# An antibody Fv against a Spo0E family phosphatase

The target, a Spo0E family aspartyl-phosphate phosphatase from Bacillaceae: MTTSLTSSTLGILEEKLEESIIELQEDIKKTVRSYGLTSTRTIGKSKKLDKYIFELQLIKQLKKNL

The starting Fv: VH: EVQLVQSGAEVKKPGASVKVSCKASGYGSPDFFAHWVRQAPGQGLEWMGRIDPDDGETNYAQKFQGRVTMTRDTSISTAYMELSRLRSDDTAVYYCARLTLRYWGQGTLVTVSS VL: QSVLTQPPSVSEAPRQRVTISCSGSSSNIGDNYVHWYQQLPGKAPKLLIYYNNKRPAGVSDRFSGSKSGTSASLAISGLQSEDEADYYCAARDSSSEATVFGGGTKLTVL

A model of the two together, with the target as the first chain:
């Protein structure tokens, strides 16, 4: 069985990434309060956020080309 | 589609502990948090806490601090919630949920009676 | 006691429109996104509205959400008997670093 159109699959991924980004942004604020802006934990989460934002941008571009 | 399947119902005596599991399937992009929410009979929803599956870091509601432990085993995509020193008012359906409470398990009834 | 305040029940006739209110504070609804959940009898909650006014895939456009100040509202148009359920609002609360829920609203159609 084939999935629905590629556009709908990308829409589901976009929703998951948007939600993950918002949760991660909230978690980074807590991590900064607890460990400081320059801690290894805070830096690690910031890099993860950058990756998710990049992936979201890619998904948005793919949807435009459909 | 993400599916969350929880372990079966439990009957416990006061003072005991219970550990509920929640297995995720249908993975897409990485999820960030696993949450636990409970609902006593005839009552509303009550958030218990969350765990980051990447590093195991937890955040518990104040009410459960000291009695709840949340863990995960990433190799089998399973999150766990353990509640200790059970009392009768811990009788509830316990749900796992992922992301900002987007995906929910079917619930696990835990009955605490003497 | 729930942190967010909802009416315990609302009712309306089929095909009509109903709104369910959710009242909170600056530390939760004021500063954070509101989500809405539908819970059918005996079932797990289902995400209905997220980030104030967005619908997940598969949720009818008869459901809509809005937020103003420290209050939020869920609107359901074209009421059907299968809309009979409990409805919960939720938000993060920045002061307690927890997710907080409303007490739930039982919707009766007719």
């Amino acid at each position: 069985m084939t999935t629905s159109l590629t556009s709908s699959t990308l829409g589901i991924l976009e929703e998951k990434l948007e939600e993950s980004i918002i949760e991660l942004q909230e978690d980074i604020k807590k991590t900064v309060r607890s460990y400081g802006l320059t801690s290894t934990r805070t830096i690690g989460k910031s890099k993860k956020l950058d990756k998710y934002i990049f992936e979201l941008q890619l998904i948005k571009q793919l949807k435009k080309n459909l | 589609e993400v599916q969350l399947v929880q372990s079966g119902a439990e009957v416990k005596k006061p003072g005991a502990s219970v550990k509920v599991s929640c297995k995720a399937s249908g993975y897409g992009s990485p999820d960030f948090f696993a949450h636990w929410v409970r609902q006593a009979p005839g009552q509303g929803l009550e958030w218990m806490g969350r765990i980051d599956p990447d590093d195991g870091e937890t955040n518990y509601a104040q009410k459960f601090q000291g009695r709840v432990t949340m863990t995960r085993d990433t190799s089998i995509s399973t999150a766990y919630m353990e509640l200790s020193r059970l009392r009768s008012d811990d009788t509830a359906v316990y749900y796992c949920a992922r992301l900002t409470l987007r995906y929910w398990g079917q619930g696990t009834l835990v009955t605490v009676s003497s | 006691q729930s942190v967010l305040t909802q009416p315990p029940s609302v009712s309306e006739a089929p095909r009509q429109r109903v709104t369910i209110s959710c009242s909170g504070s600056s530390s939760n609804i004021g500063d954070n996104y509101v989500h809405w959940y539908q819970q059918l009898p005996g079932k797990a909650p289902k995400l209905l509205i997220y980030y104030n006014n967005k619908r997940p895939a598969g949720v009818s456009d008869r459901f809509s959400g809005s937020k103003s100040g420290t209050s939020a509202s869920l609107a359901i148009s074209g009421l059907q008997s299968e809309d009979e359920a409990d409805y919960y609002c939720a938000a993060r609360d920045s002061s307690s670093e927890a997710t907080v829920f409303g007490g739930g609203t039982k919707l009766t159609v007719l």

The site is helical, with an acidic stretch (Glu15, Glu19, Glu23, Glu26, Asp27) and a basic group (Lys30, Arg33, Arg41, Lys45, Lys48). Antibody residues carry H: or L: for the heavy or light chain, while target residues have no prefix. Numbering runs sequentially along each chain.

All structures and binding outcomes here are computed, not measured. Each mutant is compared with the parent sequence, the best design so far.

## 1. H:T100K

With H:T100K, predicted affinity worsens. In CDR-H3, H:Thr100 packs against Glu19 and hydrogen bonds to it through both side chain and backbone. The mutant has no reliable pose. Lysine complements the charge but may be too long for this close fit. The parent stays.

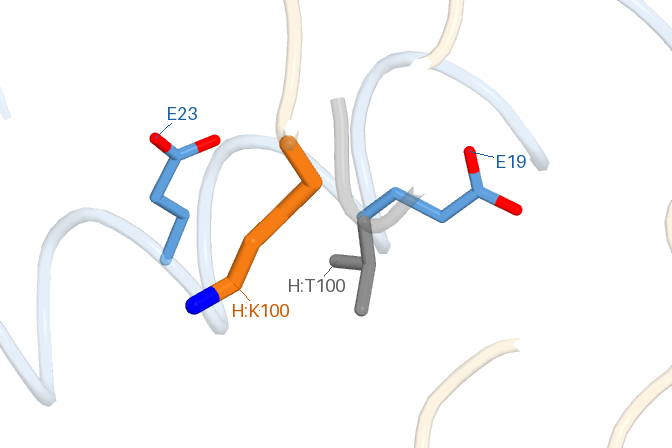
H:T100K beside Glu19 and Glu23, with the old side chain gray, the new one orange and target residues blue. Only one of the repeated predictions is pictured each time, with dashes for its possible hydrogen bonds; the text follows the consensus of the predictions, so the two can differ.

## 2. H:D55T

Under H:D55T, the modelled interface becomes weaker. H:Asp55 in CDR-H2 forms a salt bridge with Arg41, which neutral threonine cannot make. The mutant cannot be placed with confidence, so the lost charge is only a likely cause. Aspartate stays.

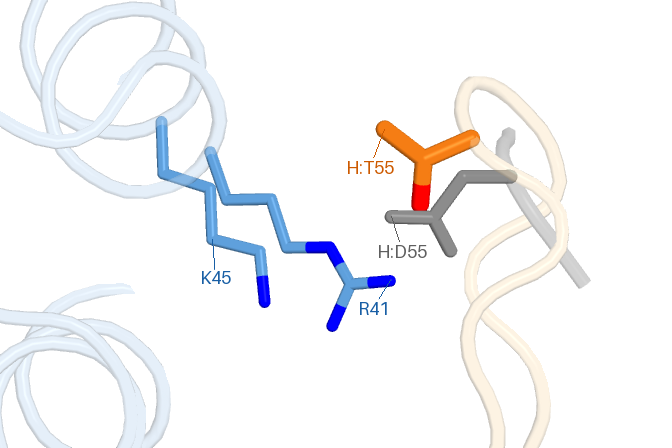
H:D55T with Arg41 and Lys45.

## 3. H:G28A/H:D54E/H:R102Q

The H:G28A/H:D54E/H:R102Q mutant is predicted to be detrimental. In the parent, H:Gly28 grazes Lys16, H:Asp54 pairs with Lys48, and H:Arg102 bridges Glu15 and Glu19. Glutamine removes that positive charge, but with simultaneous replacements and no dependable pose, none can be singled out. All are dropped.

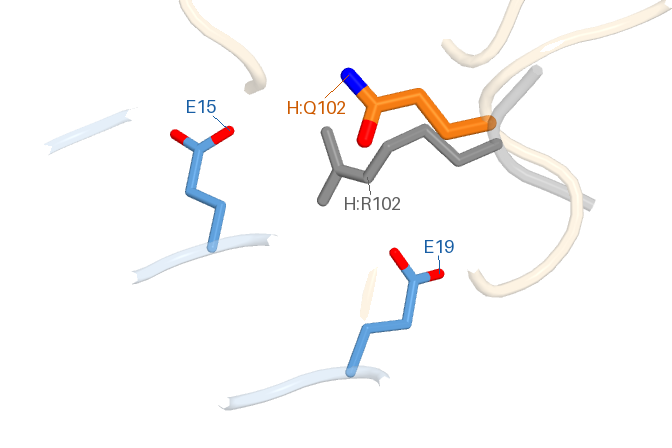
H:R102Q laid onto the parent's pose, with Glu15 and Glu19.

## 4. H:S29E/L:Y51N/L:P56H

With H:S29E/L:Y51N/L:P56H, predicted affinity is about the same. L:Tyr51 in CDR-L2 packs on Glu19 and Ile22 and hydrogen bonds to the Glu19 backbone, whereas asparagine only brushes Ile22. H:Glu29 makes no steady contact, and L:His56 grazes Glu15 as proline does. Gains elsewhere, including a salt bridge from H:Arg50 to Glu26, may compensate. The parent is kept.

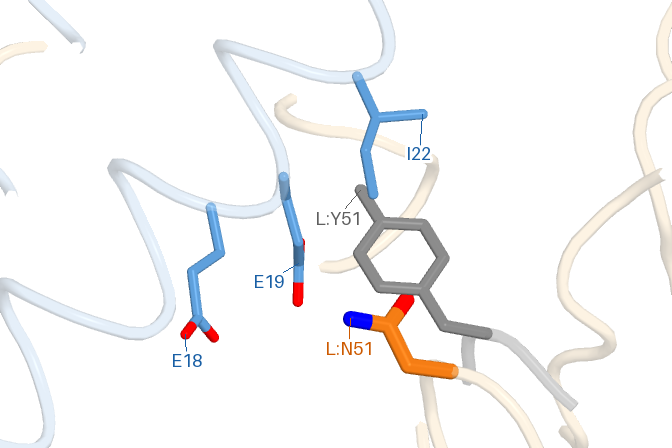
L:Y51N with Glu18, Glu19 and Ile22.

## 5. H:E57D

Under H:E57D, the interface is expected to become stronger. The shorter CDR-H2 side chain keeps the salt bridges to Arg41 and Lys45, adds one to Lys30 and hydrogen bonds to Tyr35, although it still lies near the like-charged Asp27. Its carboxylate seems better centred among the basic residues. This becomes the parent sequence.

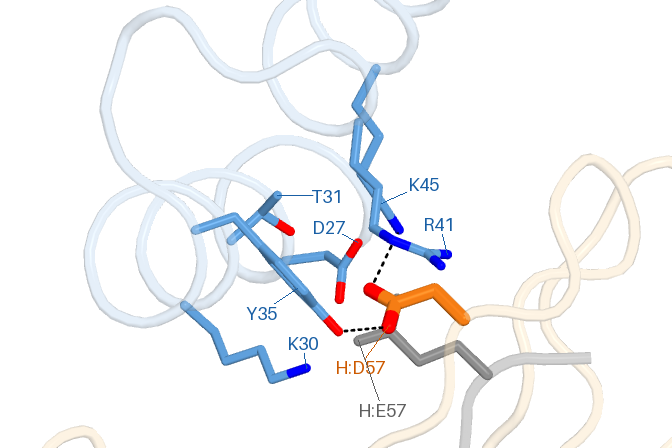
H:E57D with Asp27, Lys30, Tyr35, Arg41 and Lys45.

## 6. H:F33N/L:S94D/L:E97L

The H:F33N/L:S94D/L:E97L mutant is predicted to be beneficial. In CDR-H1, H:Phe33 packs on Glu23, Leu24 and Asp27. Asparagine keeps the Glu23 contact and hydrogen bonds to Asp27, plausibly suiting this acidic surface better.

In CDR-L3, L:Asp94 pairs with Lys29 where serine has no steady partner. L:Leu97 gives up glutamate's salt bridge to Arg33 but packs against both Lys30 and Arg33. The credit cannot be divided, and all three replacements are carried forward.

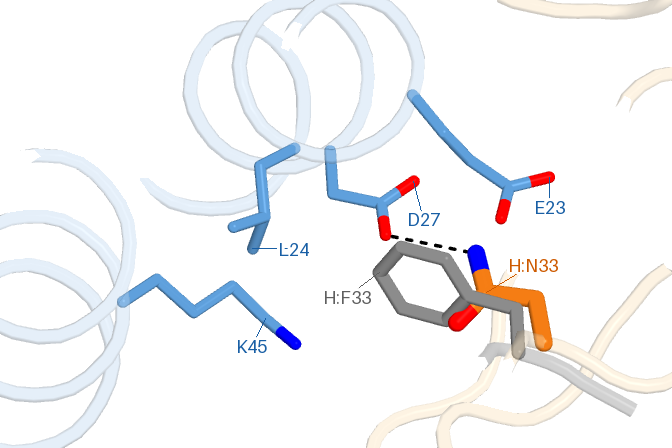
H:F33N with Glu23, Leu24, Asp27 and Lys45.

## 7. L:R92K

With L:R92K, predicted affinity is essentially maintained. Lysine preserves this CDR-L3 position's salt bridge to Glu26 but not arginine's packing. L:Asp94 loses Lys29, while H:Leu99 gains contact with Lys16. Either positive side chain appears adequate, and arginine stays.

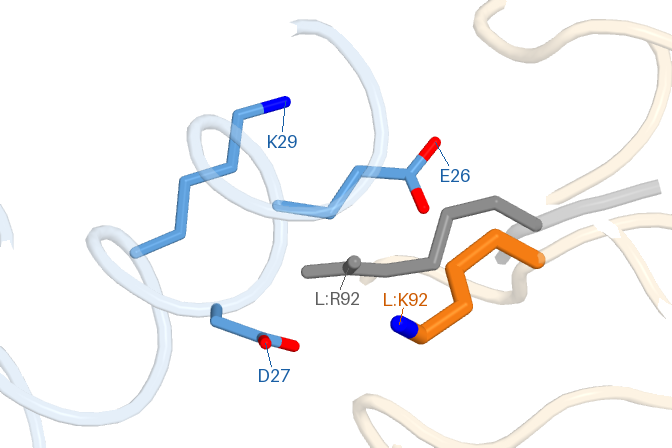
L:R92K with Glu26, Asp27 and Lys29.

## 8. H:D55R

Under H:D55R, the modelled interface becomes much weaker. In the current parent, H:Asp55 pairs with Lys45. Arginine would bring a long, positive side chain toward that lysine and Arg41, so repulsion is plausible, though no trustworthy pose emerges. The replacement is discarded.

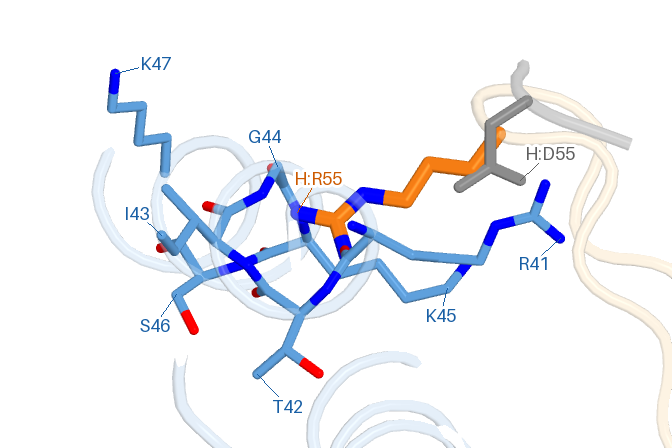
H:D55R laid onto the parent's pose, with target residues Arg41 through Lys47.

## 9. H:R102Y

The H:R102Y mutant is predicted to be strongly detrimental. Tyrosine cannot reproduce arginine's salt bridges from CDR-H3 to Glu15 and Glu19, and the pose becomes uncertain. Together with the glutamine in mutant 3, this suggests the position needs a positive charge. Arginine is retained.

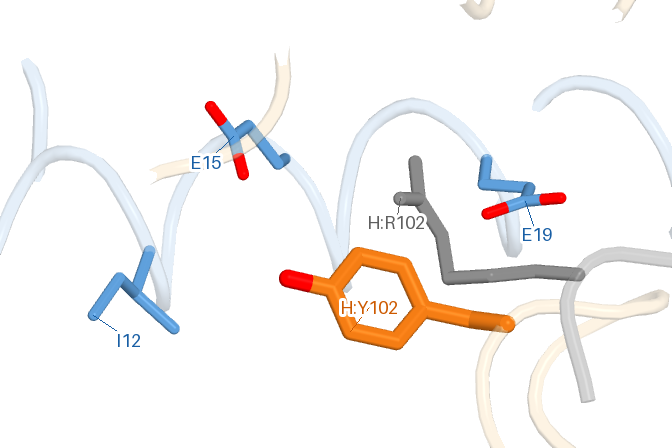
H:R102Y with Ile12, Glu15 and Glu19.

## 10. H:D31E/H:D55E/L:Y33Q

With H:D31E/H:D55E/L:Y33Q, predicted affinity worsens sharply. H:Glu31 merely grazes Tyr52, where aspartate has no steady contact. H:Glu55 loses the salt bridge to Lys45, and L:Gln33 loses tyrosine's packing on Ile22. H:Asp57 also parts from Lys30. This mutant alone cannot show which loss matters most, and the parent stands.

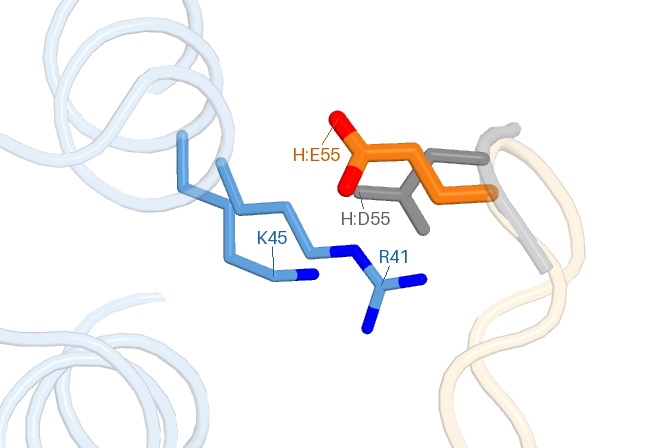
H:D55E within the combined mutant, with Arg41 and Lys45.

## 11. H:D55E

Under H:D55E alone, the interface is expected to become much weaker. Glutamate pairs with Arg41 instead of Lys45, and H:Asp57 loses its bridge to Lys30 and its packing on Lys45. New CDR-H3 contacts do not make up for it.

This replacement could therefore account for mutant 10 by itself. Since threonine and arginine also fare badly, the position seems to need both negative charge and short reach. Aspartate stays.

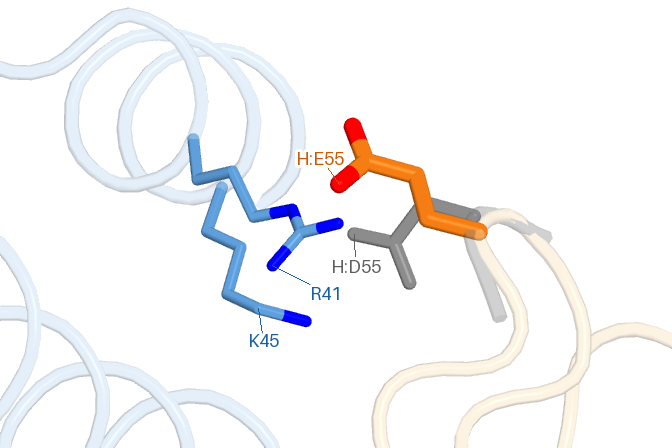
H:D55E alone, with Arg41 and Lys45.

## 12. H:G56I

The H:G56I mutant is predicted to be strongly detrimental. Both residues only skim Arg41, and the small changes elsewhere look favorable, so the contacts do not explain the result. Glycine may allow a backbone turn between H:Asp55 and H:Asp57 that branched isoleucine resists. It is kept.

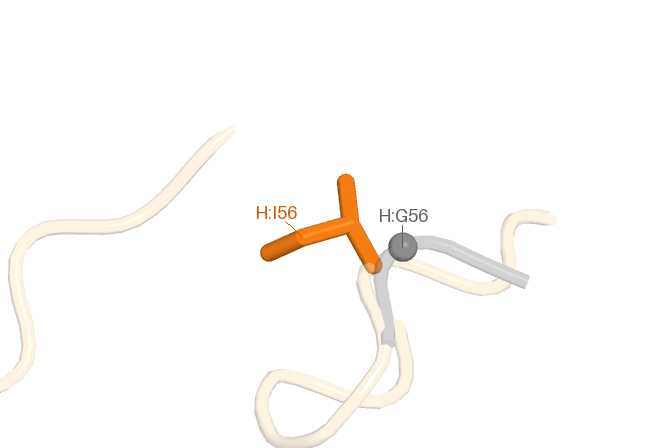
H:G56I, with no target residue near enough to draw.

## 13. H:S29G

With H:S29G, predicted affinity barely changes. Serine in CDR-H1 only grazes Lys16, and glycine makes no steady contact. As with the glutamate in mutant 4, this side chain appears to contribute little. The parent is unchanged.

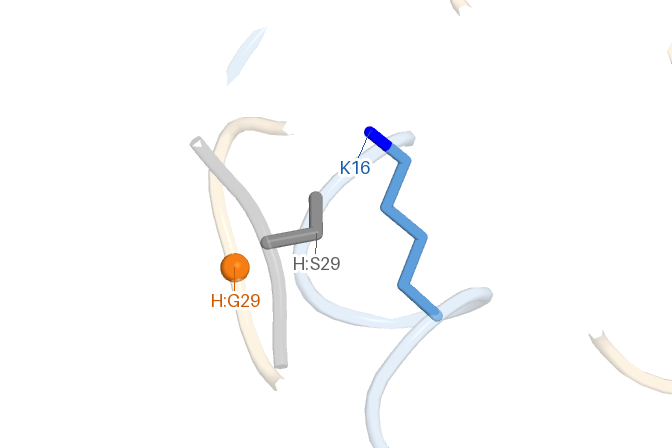
H:S29G with Lys16.

## 14. L:Y50N

Under L:Y50N, the modelled interface is neither stronger nor weaker. The framework residue L:Tyr50 hydrogen bonds to Glu15 and packs on Glu15 and Glu19. Asparagine instead hydrogen bonds to Glu19, while H:Thr100 loses its own bond there. The exchange seems roughly even, and tyrosine stays.

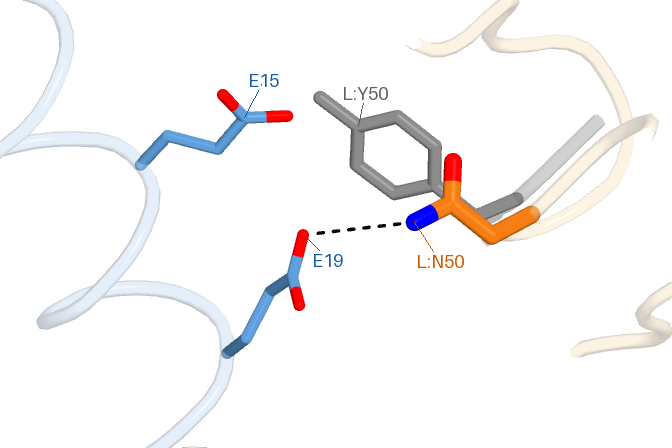
L:Y50N with Glu15 and Glu19.

## 15. H:D31T

The H:D31T mutant is predicted to be beneficial. Aspartate has no steady partner at this CDR-H1 position. Threonine hydrogen bonds to Lys48 and Tyr52, with backbone hydrogen bonds linking it to Ser20 and Tyr52. A small, neutral hydroxyl side chain apparently settles against the target where neither acid does. The replacement is kept.

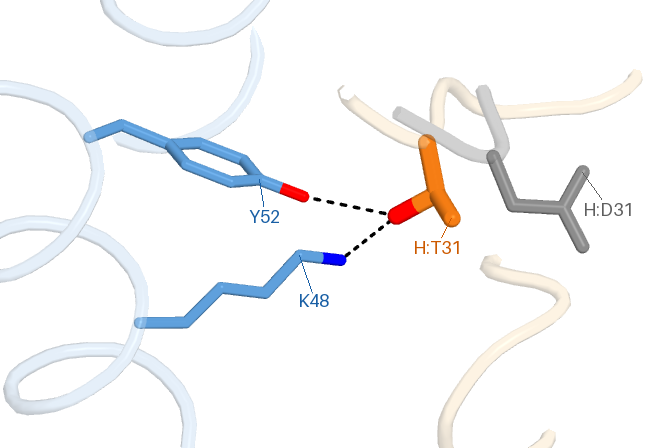
H:D31T with Lys48 and Tyr52.

## The final design

The best design carries H:D31T/H:F33N/H:E57D/L:S94D/L:E97L. It is predicted to bind far better than the start, with a confidently modelled interface.

Its sequence: VH: EVQLVQSGAEVKKPGASVKVSCKASGYGSPTFNAHWVRQAPGQGLEWMGRIDPDDGDTNYAQKFQGRVTMTRDTSISTAYMELSRLRSDDTAVYYCARLTLRYWGQGTLVTVSS VL: QSVLTQPPSVSEAPRQRVTISCSGSSSNIGDNYVHWYQQLPGKAPKLLIYYNNKRPAGVSDRFSGSKSGTSASLAISGLQSEDEADYYCAARDDSSLATVFGGGTKLTVL

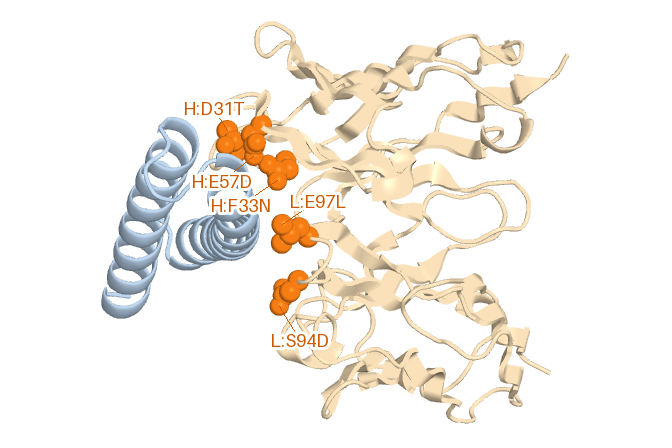
The final complex, with the target pale blue, the binder pale orange and side chains that differ from the start as orange spheres.

## What this target wants

Toward Lys30, Arg41, Lys45 and Lys48, the predictions favor a CDR-H2 rich in short acids. Aspartate outperforms glutamate at both H:55 and H:57, with glycine preferred between them. H:Asp52 and H:Asp54 complete the cluster.

Along the acidic stretch, they favor H:Arg102 against Glu15 and Glu19, compact H:Thr100 at Glu19, and arginine or lysine at L:92 for Glu26. H:Asn33, H:His35 and H:Arg50 supply polar partners for Glu23 and Asp27.

Around these, the favored design uses H:Thr31 to hydrogen bond with Ser20, Lys48 and Tyr52, and L:Leu97 to pack on Lys30 and Arg33. H:Asn33, L:Asp94 and L:Leu97 are supported only as a group. H:29 and L:50 appear tolerant, as do L:51 and L:56 in the one combination tried.

The predictions argue against neutralizing, reversing or lengthening H:Asp55, adding bulk at H:56, putting lysine at H:100, or removing the charge at H:102. A complementary charge appears to help only when the side chain also has the right reach.